Side-chain replacements in a nanobody against a Roadblock/LAMTOR2 protein

The target was a Roadblock/LAMTOR2 domain-containing protein from the TACK group.

Target sequence: MSKVTVTRKKLEELLEDLEKRSDITASALVTRDGLVMASALPKDVDEDAISAMAGMMLGLGNRVGTVLKRGSVEQVIINGRDGFAILTDCGQAVLIALAPSEAKLGILLYEMKETANMVKNMFR

Starting nanobody, numbered sequentially along the chain: QVQLVESGGGLVQAGGSLRLSCAASGFTTNRYISHWYRQAPGKEREWVAAISSRGGRTHYADSVKGRFTISRDNAKNTVYLQMNSLKPEDTAVYYCNVLEFPSPDEIVSYWGQGTQVTVSA

This is the structural model for those sequences.
């Protein structure tokens, strides 16, 4: 039996640090069931809608990856006309990030993966 | 405090079934999400399934979708993982996990000790 306690403030600090060291402009951590664990999203973003869809999108990504023989999903990337939205598997959580179109995708994916590992370790 | 006890693991032939149980006690709120994770030898712990505290929403890893069913019995504070059509690659220690939100500022993760599932060819 083990117990790990993490404060919401500590998760918010982790999101803030991610935004400071990258082109990520907004981010959030949500559970796979769609509850918000920590959020640094703009007020005009519907947090409940995004959190509800994040787990489903990773699930669909996993299914597509299996069919296409790409393995288990690590990240889902939405390359939209107005920028990127990226979902990254964090074990117990899903990391959501927004970035502008001019961001370097490889750097974004790397930084989100590093942050996801930090989250996994906080909840071990 | 919250305690989680897994049971129901064992040795089974490929194609067989097992039902895992995770008995929980000591919750102070009804805001929590229950999960099953598994860890095969030499691999990282991987998420398998999730169910909300109210039982209305379930989610599955693609590798088990259609074969595994997560459910809960709120009267017994017990979460189940029904595992059908088992394959040798399902061999792992299965862990019950709960994320509890006891206050606006706190997120607590609880892990059970695990139960071994071994699927023979």
């Amino acid at each position: 039996m083990s117990k790990v306690t993490v404060t919401r403030k500590k998760l918010e600090e982790l999101l803030e640090d991610l935004e400071k060291r990258s082109d990520i402009t907004a981010s959030a951590l949500v559970t796979r069931d769609g509850l918000v664990m920590a959020s640094a999203l703009p007020k005009d973003v519907d947090e409940d809608a995004i959190s509800a869809m994040a787990g489903m999108m990773l699930g669909l990504g996993n299914r597509v990856g299996t069919v296409l023989k790409r393995g288990s999903v690590e990240q889902v990337i939405i390359n939209g006309r107005d920028g990127f939205a990226i979902l990254t598997d964090c074990g117990q959580a899903v990391l959501i990030a927004l970035a502008p179109s001019e961001a370097k995708l490889g750097i974004l994916l790397y930084e989100m993966k590093e942050t996801a590992n930090m989250v996994k370790n906080m909840f071990r | 405090q919250v305690q989680l006890v897994e049971s129901g693991g064992g040795l089974v032939q490929a194609g067989g079934s097992l039902r895992l149980s995770c008995a929980a006690s000591g919750f102070t709120t009804n805001r929590y999400i229950s999960h099953w994770y598994r860890q095969a030898p030499g691999k990282e712990r991987e998420w398998v399934a999730a169910i909300s505290s109210r039982g209305g929403r379930t989610h599955y890893a693609d590798s088990v979708k259609g074969r595994f069913t997560i459910s809960r019995d709120n009267a017994k504070n017990t979460v189940y993982l029904q595992m059908n059509s088992l394959k040798p690659e399902d061999t792992a220690v299965y862990y019950c996990n709960v994320l509890e939100f006891p206050s606006p500022d706190e997120i607590v993760s609880y892990w059970g000790q695990g139960t071994q599932v071994t699927v023979s060819a």

All structures and binding effects described here were predicted by a model, and none was observed experimentally.

Relative to the starting nanobody, the first reference, p.Ser109Gly + p.Tyr110Asn made a poorer predicted binder. In CDR3, Ser109 had paired its backbone with target Val4 and hydrogen-bonded to target Gln92, while Tyr110 lay against target Lys3. The mutant could not be placed reliably, but flexible glycine may have loosened the paired strand.

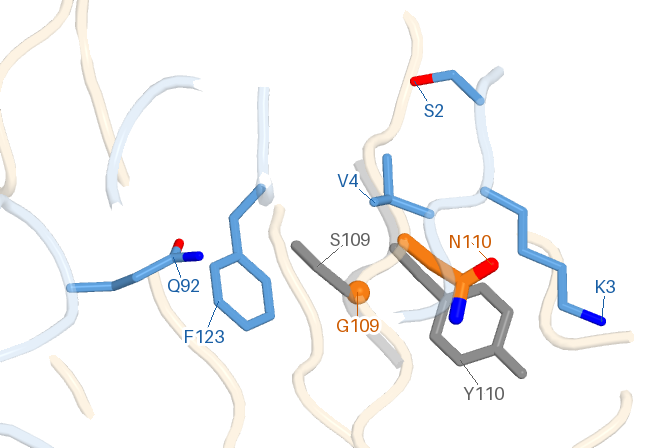
Replacements p.Ser109Gly + p.Tyr110Asn, with old side chains gray, new ones orange, and target residues, including Lys3, Val4 and Gln92, blue. These views use one predicted model apiece and draw its polar contacts as dashes; the text counts only contacts that most of the models share.

The prediction for p.Phe101Trp + p.Glu106Asp was weaker binding. These CDR3 positions had made separate contacts, Phe101 with target Thr31, Leu35 and Met37, and Glu106 with target Thr5. Tryptophan may have been too large for the first patch, although no dependable complex emerged to show this.

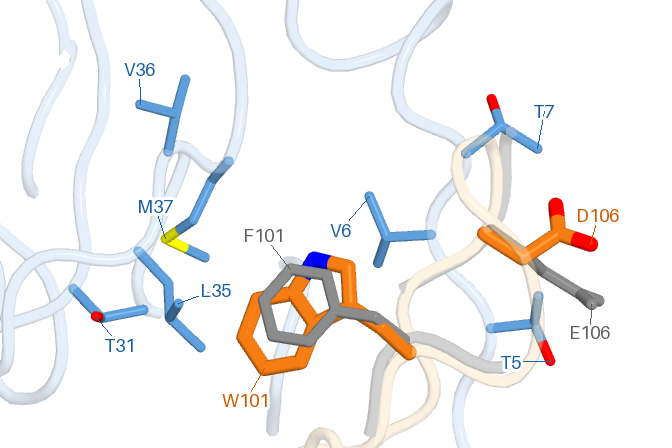
Replacements p.Phe101Trp + p.Glu106Asp near target Thr5, Thr31, Leu35 and Met37.

With p.Ser52Thr + p.Asn97Lys + p.Pro104Met, the nanobody was expected to bind worse. Ser52 in CDR2 had grazed target Asp33. In CDR3, Asn97 had hydrogen-bonded to target Gln92, and the Pro104 backbone to target Arg8. The new arrangement was uncertain, but a long, charged lysine plausibly suited the space beside target Gln92 less well than asparagine.

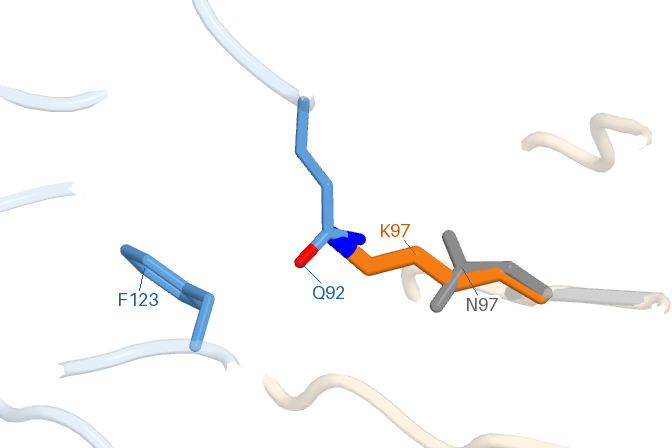
Replacement p.Asn97Lys, laid onto the reference pose, beside target Gln92 and Phe123.

For predicted binding, p.Pro102Val + p.Asp105Glu + p.Ile107Phe was beneficial, and this CDR3 mutant became the reference. Ile107 had touched target Met37 and Phe123, whereas Phe107 reached target Thr7, Arg8, Leu11 and Met37. The backbones at 105 and 107 stayed paired with target Arg8 and Val6, and position 102 still made no lasting contact. The ring's broader packing was the likeliest source of the gain, though it was not tested alone.

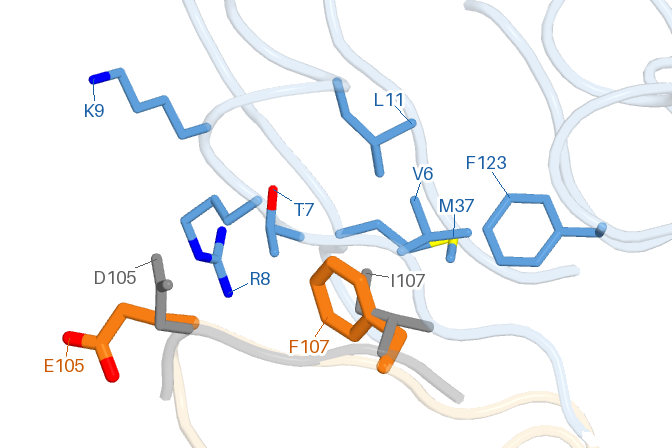
Replacements p.Asp105Glu + p.Ile107Phe near target Val6, Arg8, Leu11 and Met37.

Compared with that reference, p.Glu106Ile + p.Ser109Ile gave a better predicted binder and was carried forward. Ile106 only brushed target Thr5 and Val6, and binder Leu99 lost contact with target Phe123. Ile109, however, now packed against that ring while keeping the backbone bond to target Val4. Isoleucine favors extended strands, so both shape and hydrophobicity may have helped.

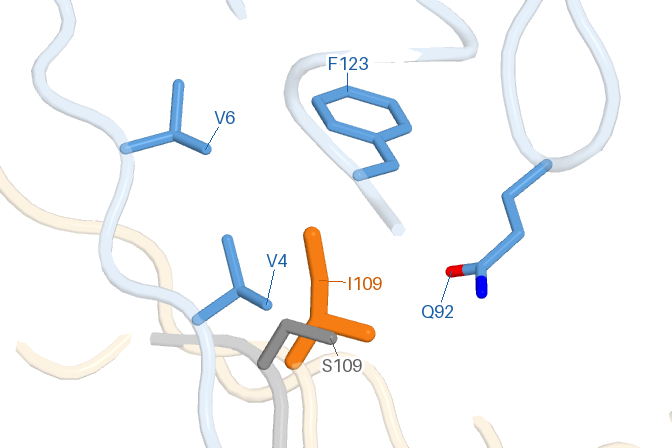
Replacement p.Ser109Ile among target Val4, Val6, Gln92 and Phe123.

In the model, p.His59Ser + p.Ile109Asp made binding much weaker. His59 in CDR2 had only skimmed target Arg32 and Asp33, whereas Ile109 had rested on target Phe123. No reliable pose was found, and the cost of burying a carboxylate against a nonpolar surface seemed the probable cause.

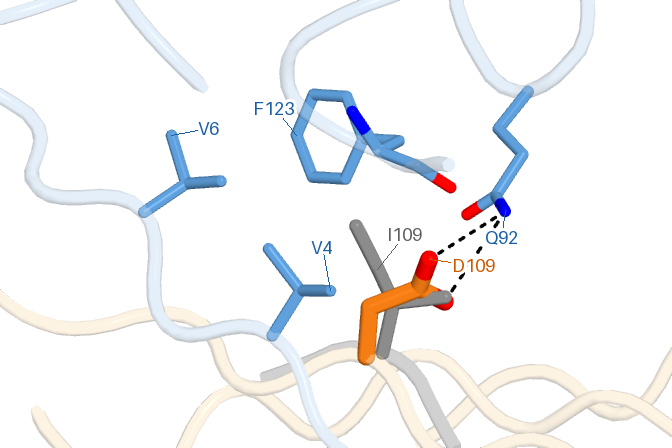
Replacement p.Ile109Asp beside target Val4, Val6 and Phe123.

Given p.Asn97Val + p.Ile109Lys, the nanobody was predicted to bind far worse. Val97 could not keep the hydrogen bond to target Gln92, and binder Leu99 left target Met37. Lys109 retained the backbone pairing and touched target Gln92 and Phe123, but those contacts may not have repaid the cost of housing a charge there.

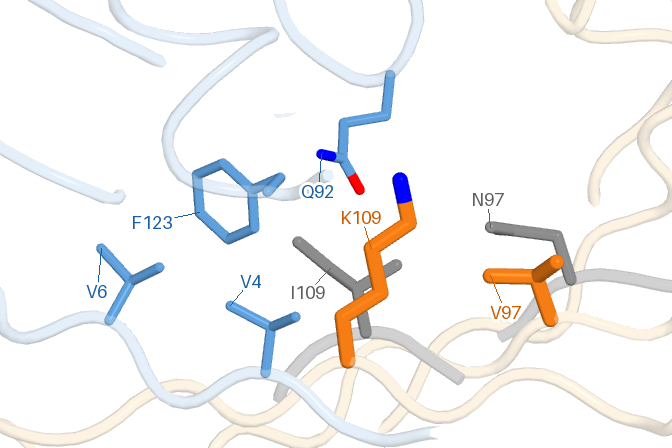
Replacements p.Asn97Val + p.Ile109Lys near target Val4, Gln92 and Phe123.

As far as computed binding went, p.Leu99Tyr + p.Tyr110Arg was strongly detrimental. In CDR3, Leu99 had lain against target Met37 and Tyr110 against target Lys3. The mutant's placement was unresolved, leaving crowding by tyrosine and repulsion between arginine and the target lysine as possible explanations.

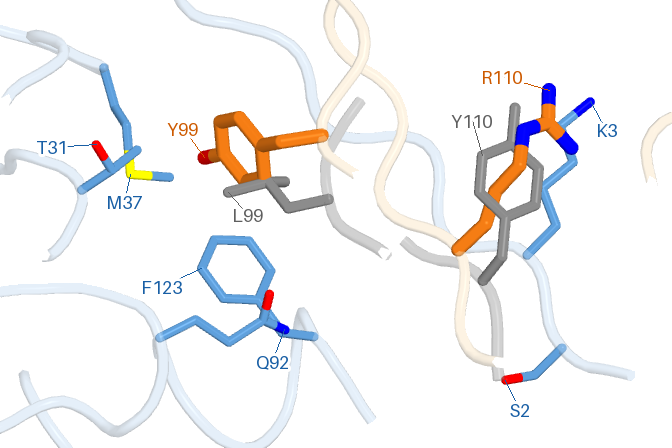
Replacements p.Leu99Tyr + p.Tyr110Arg near target Lys3, Met37 and Phe123.

Relative to the reference, p.Pro104Ser + p.Val108Asp produced a better predicted binder, and both replacements were kept. Val108 had simply leaned on target Lys3. Asp108 preserved that contact and added a salt bridge to it and a hydrogen bond to target Thr5. Ser104, like proline, only grazed target Arg8, but binder Glu105 gained a salt bridge to that arginine. Matching charges along the strand probably contributed.

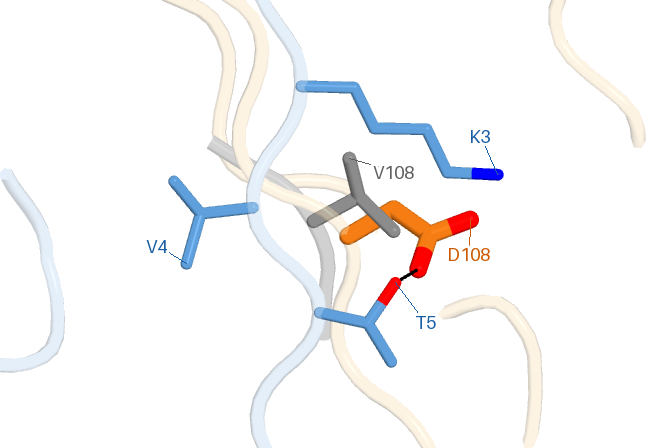
Replacement p.Val108Asp opposite target Lys3, Val4 and Thr5.

According to the prediction, p.Arg54Glu + p.Tyr110Asn left binding about the same, and the reference stood. Position 54 in CDR2 had no stable contact before or after. Asn110 still touched target Lys3, although binder Trp111 lost its hydrogen bond to the backbone of target Phe123. This tolerance of asparagine suggested that Gly109 had been the greater liability in the first mutant.

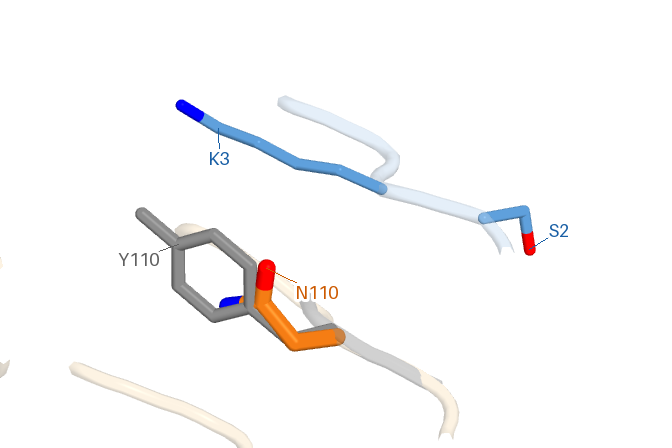
Replacement p.Tyr110Asn beside target Ser2 and Lys3.

With p.His59Glu + p.Phe107Tyr, the nanobody was expected to bind worse. Tyr107 kept the ring's contacts and added hydrogen bonds to target Arg8 and the backbone of target Met37. Glu59, however, lost histidine's packing against target Arg32 and Asp33, perhaps repelled by the aspartate. That loss, or the cost of stripping water from the new hydroxyl, may have outweighed the added bonds.

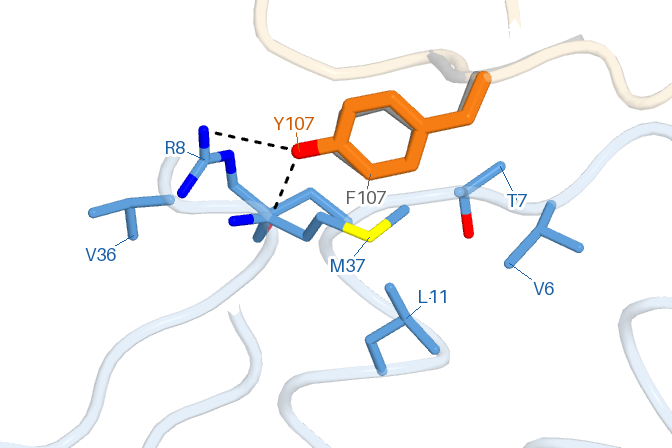
Replacement p.Phe107Tyr among target Arg8, Leu11 and Met37.

For modelled binding, p.Arg31Leu + p.Ser52His was roughly neutral and was not retained. Leu31 in CDR1 and His52 in CDR2 settled against target Leu35 and Asp33, respectively, which their predecessors had scarcely reached. Binder Arg57 meanwhile lost contact with target Asp33, possibly cancelling any benefit.

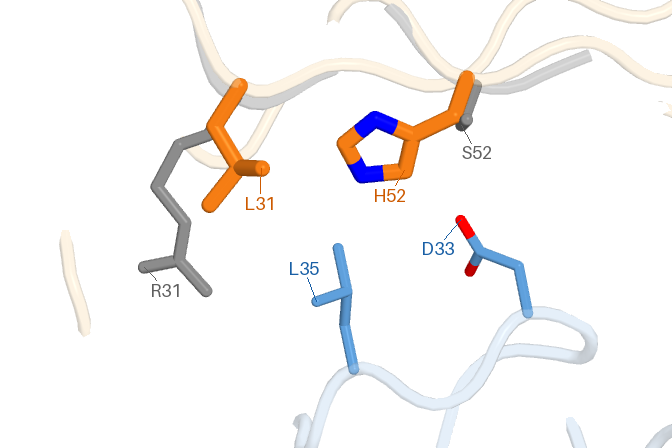
Replacements p.Arg31Leu + p.Ser52His beside target Asp33 and Leu35.

Against the same reference, p.Ile33Trp + p.Leu99Trp + p.Ile109Thr made a far poorer predicted binder. Ile33 in CDR1 had contacted target Thr31 and Asp33, Leu99 had met target Met37, and Ile109 had covered target Val6 and Phe123. No trustworthy complex resulted. The tryptophans may have overfilled the interface, while threonine offered less nonpolar surface.

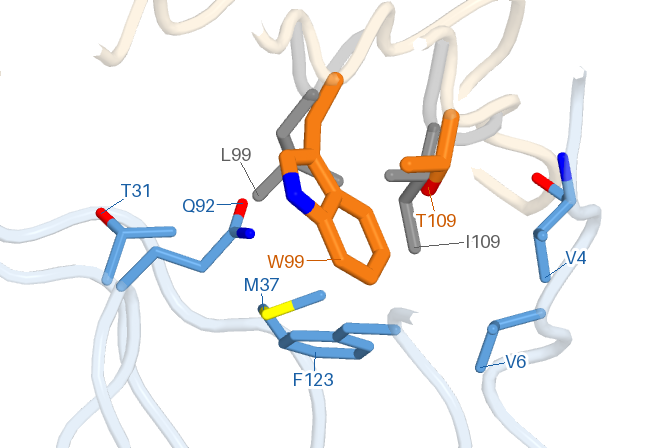
Replacements p.Leu99Trp + p.Ile109Thr, laid onto the reference pose, near target Val6, Met37 and Phe123.

The prediction for p.Ser52Thr + p.Phe101Asn + p.Ser104Thr was much weaker binding. Thr52 packed against target Asp33, and the Thr104 backbone bonded to target Arg8. Asn101, though, kept only target Leu35 from the patch that phenylalanine had covered, and binder Phe107 lost target Thr7. Removing the ring from a largely hydrophobic surface probably outweighed the small gains.

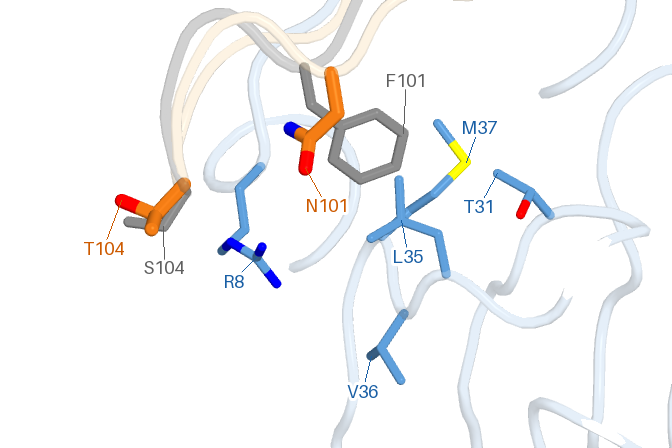
Replacements p.Phe101Asn + p.Ser104Thr near target Arg8, Thr31, Leu35 and Met37.

Carrying p.Ile33Leu + p.Glu105Leu, the nanobody was predicted to bind worse. Leu33 kept target Asp33 but lost target Thr31, suggesting that the position of the side-chain branch mattered. Leu105 preserved the backbone bond and packing with target Arg8 but could not form the salt bridge.

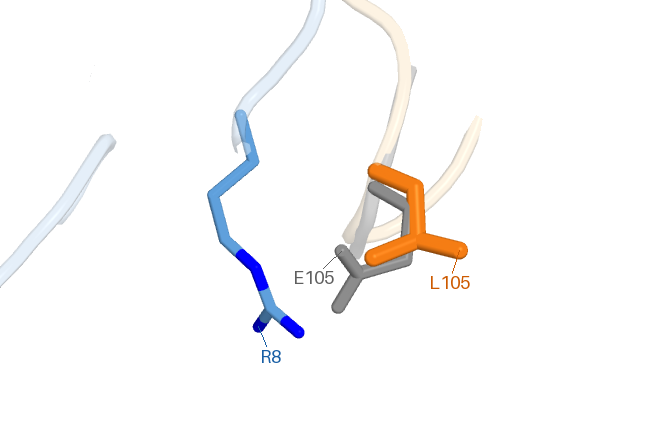
Replacement p.Glu105Leu beside target Arg8.

In terms of predicted binding, p.Ile33Phe + p.Arg57His + p.Glu105Lys was detrimental. Phe33 also lost target Thr31, and His57 in CDR2 gave up arginine's contact with target Asp33. Lys105 kept only the backbone bond to target Arg8, consistent with two positive side chains avoiding each other.

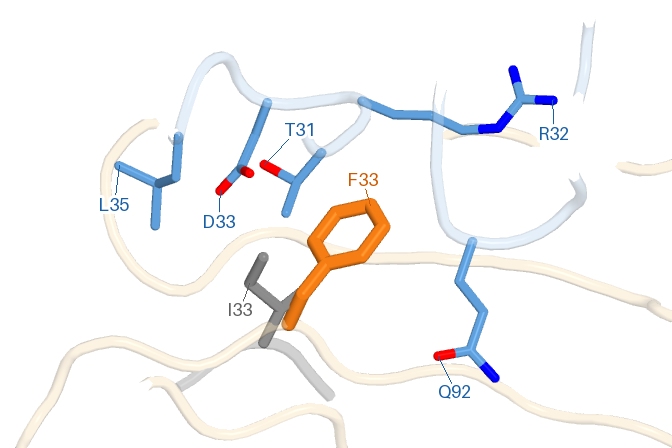
Replacement p.Ile33Phe near target Thr31, Asp33 and Leu35.

Relative to the reference, p.Arg31Ile + p.Gly55Ser gave a better predicted binder and was adopted. Ile31, like arginine, only brushed target Leu35, and Ser55 in CDR2 came just within reach of target Asp33. These contacts explained little. Binder Ser52 gained a hydrogen bond to target Asp33, however, so the effect may have been indirect.

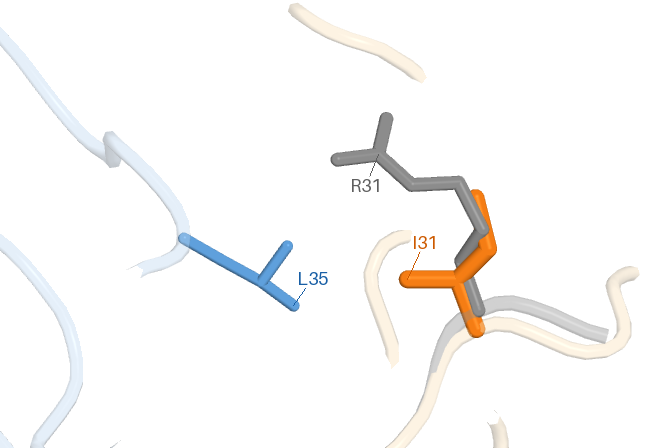
Replacement p.Arg31Ile beside target Leu35.

In the model, p.Arg57Asn + p.Phe107Trp weakened binding. Asn57 lost a marginal contact with target Asp33. Trp107 kept its backbone bond but left target Thr7, Arg8 and Leu11 to lie on target Thr31, Leu35 and Met37, all of which binder Phe101 lost. The larger ring apparently abandoned its own site and displaced its neighbor.

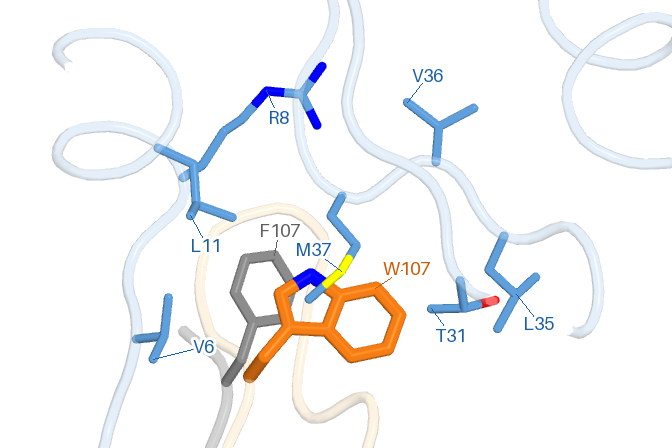
Replacement p.Phe107Trp among target Arg8, Leu11, Thr31, Leu35 and Met37.

The best design therefore carried p.Arg31Ile + p.Gly55Ser + p.Pro102Val + p.Pro104Ser + p.Asp105Glu + p.Glu106Ile + p.Ile107Phe + p.Val108Asp + p.Ser109Ile. It was predicted to bind far better than the starting nanobody, through a confidently modelled interface.

Final sequence: QVQLVESGGGLVQAGGSLRLSCAASGFTTNIYISHWYRQAPGKEREWVAAISSRSGRTHYADSVKGRFTISRDNAKNTVYLQMNSLKPEDTAVYYCNVLEFVSSEIFDIYWGQGTQVTVSA

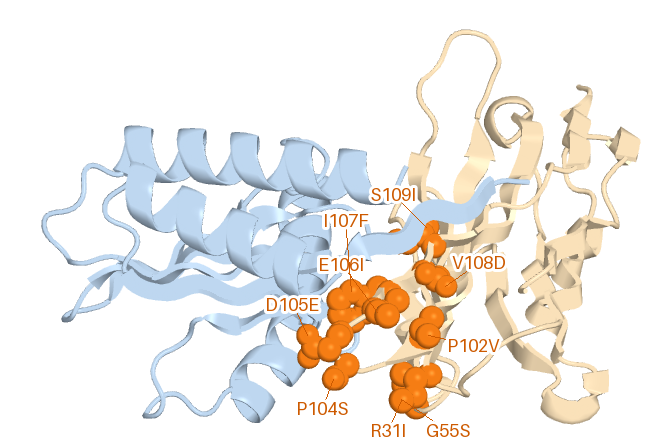
The final complex, with the target pale blue, the binder pale orange, and side chains that differ from the start as orange spheres.

The predictions favored a binder that paired with the target's N-terminal strand, joining the backbones of binder residues 105, 107, 109 and 111 to target Arg8, Val6, Val4 and Ser2. Along this strand they favored acidic side chains at 105 and 108, facing target Arg8 and Lys3, phenylalanine at 107 against target Leu11 and Met37, and isoleucine at 109 against target Val4, Val6 and Phe123. Beside it, binder Ile33, Leu99 and Phe101 supplied hydrophobic cover for target Thr31, Leu35 and Met37, while small polar residues at binder positions 52 and 97 bonded to target Asp33 and Gln92.

Because replacements always came in groups, each positional preference remained an inference. On that basis, the predictions argued against charged or small polar residues at binder position 109, loss of the acid at 105, loss of the ring at 101, and larger aromatic side chains at 33, 99, 101 or 107.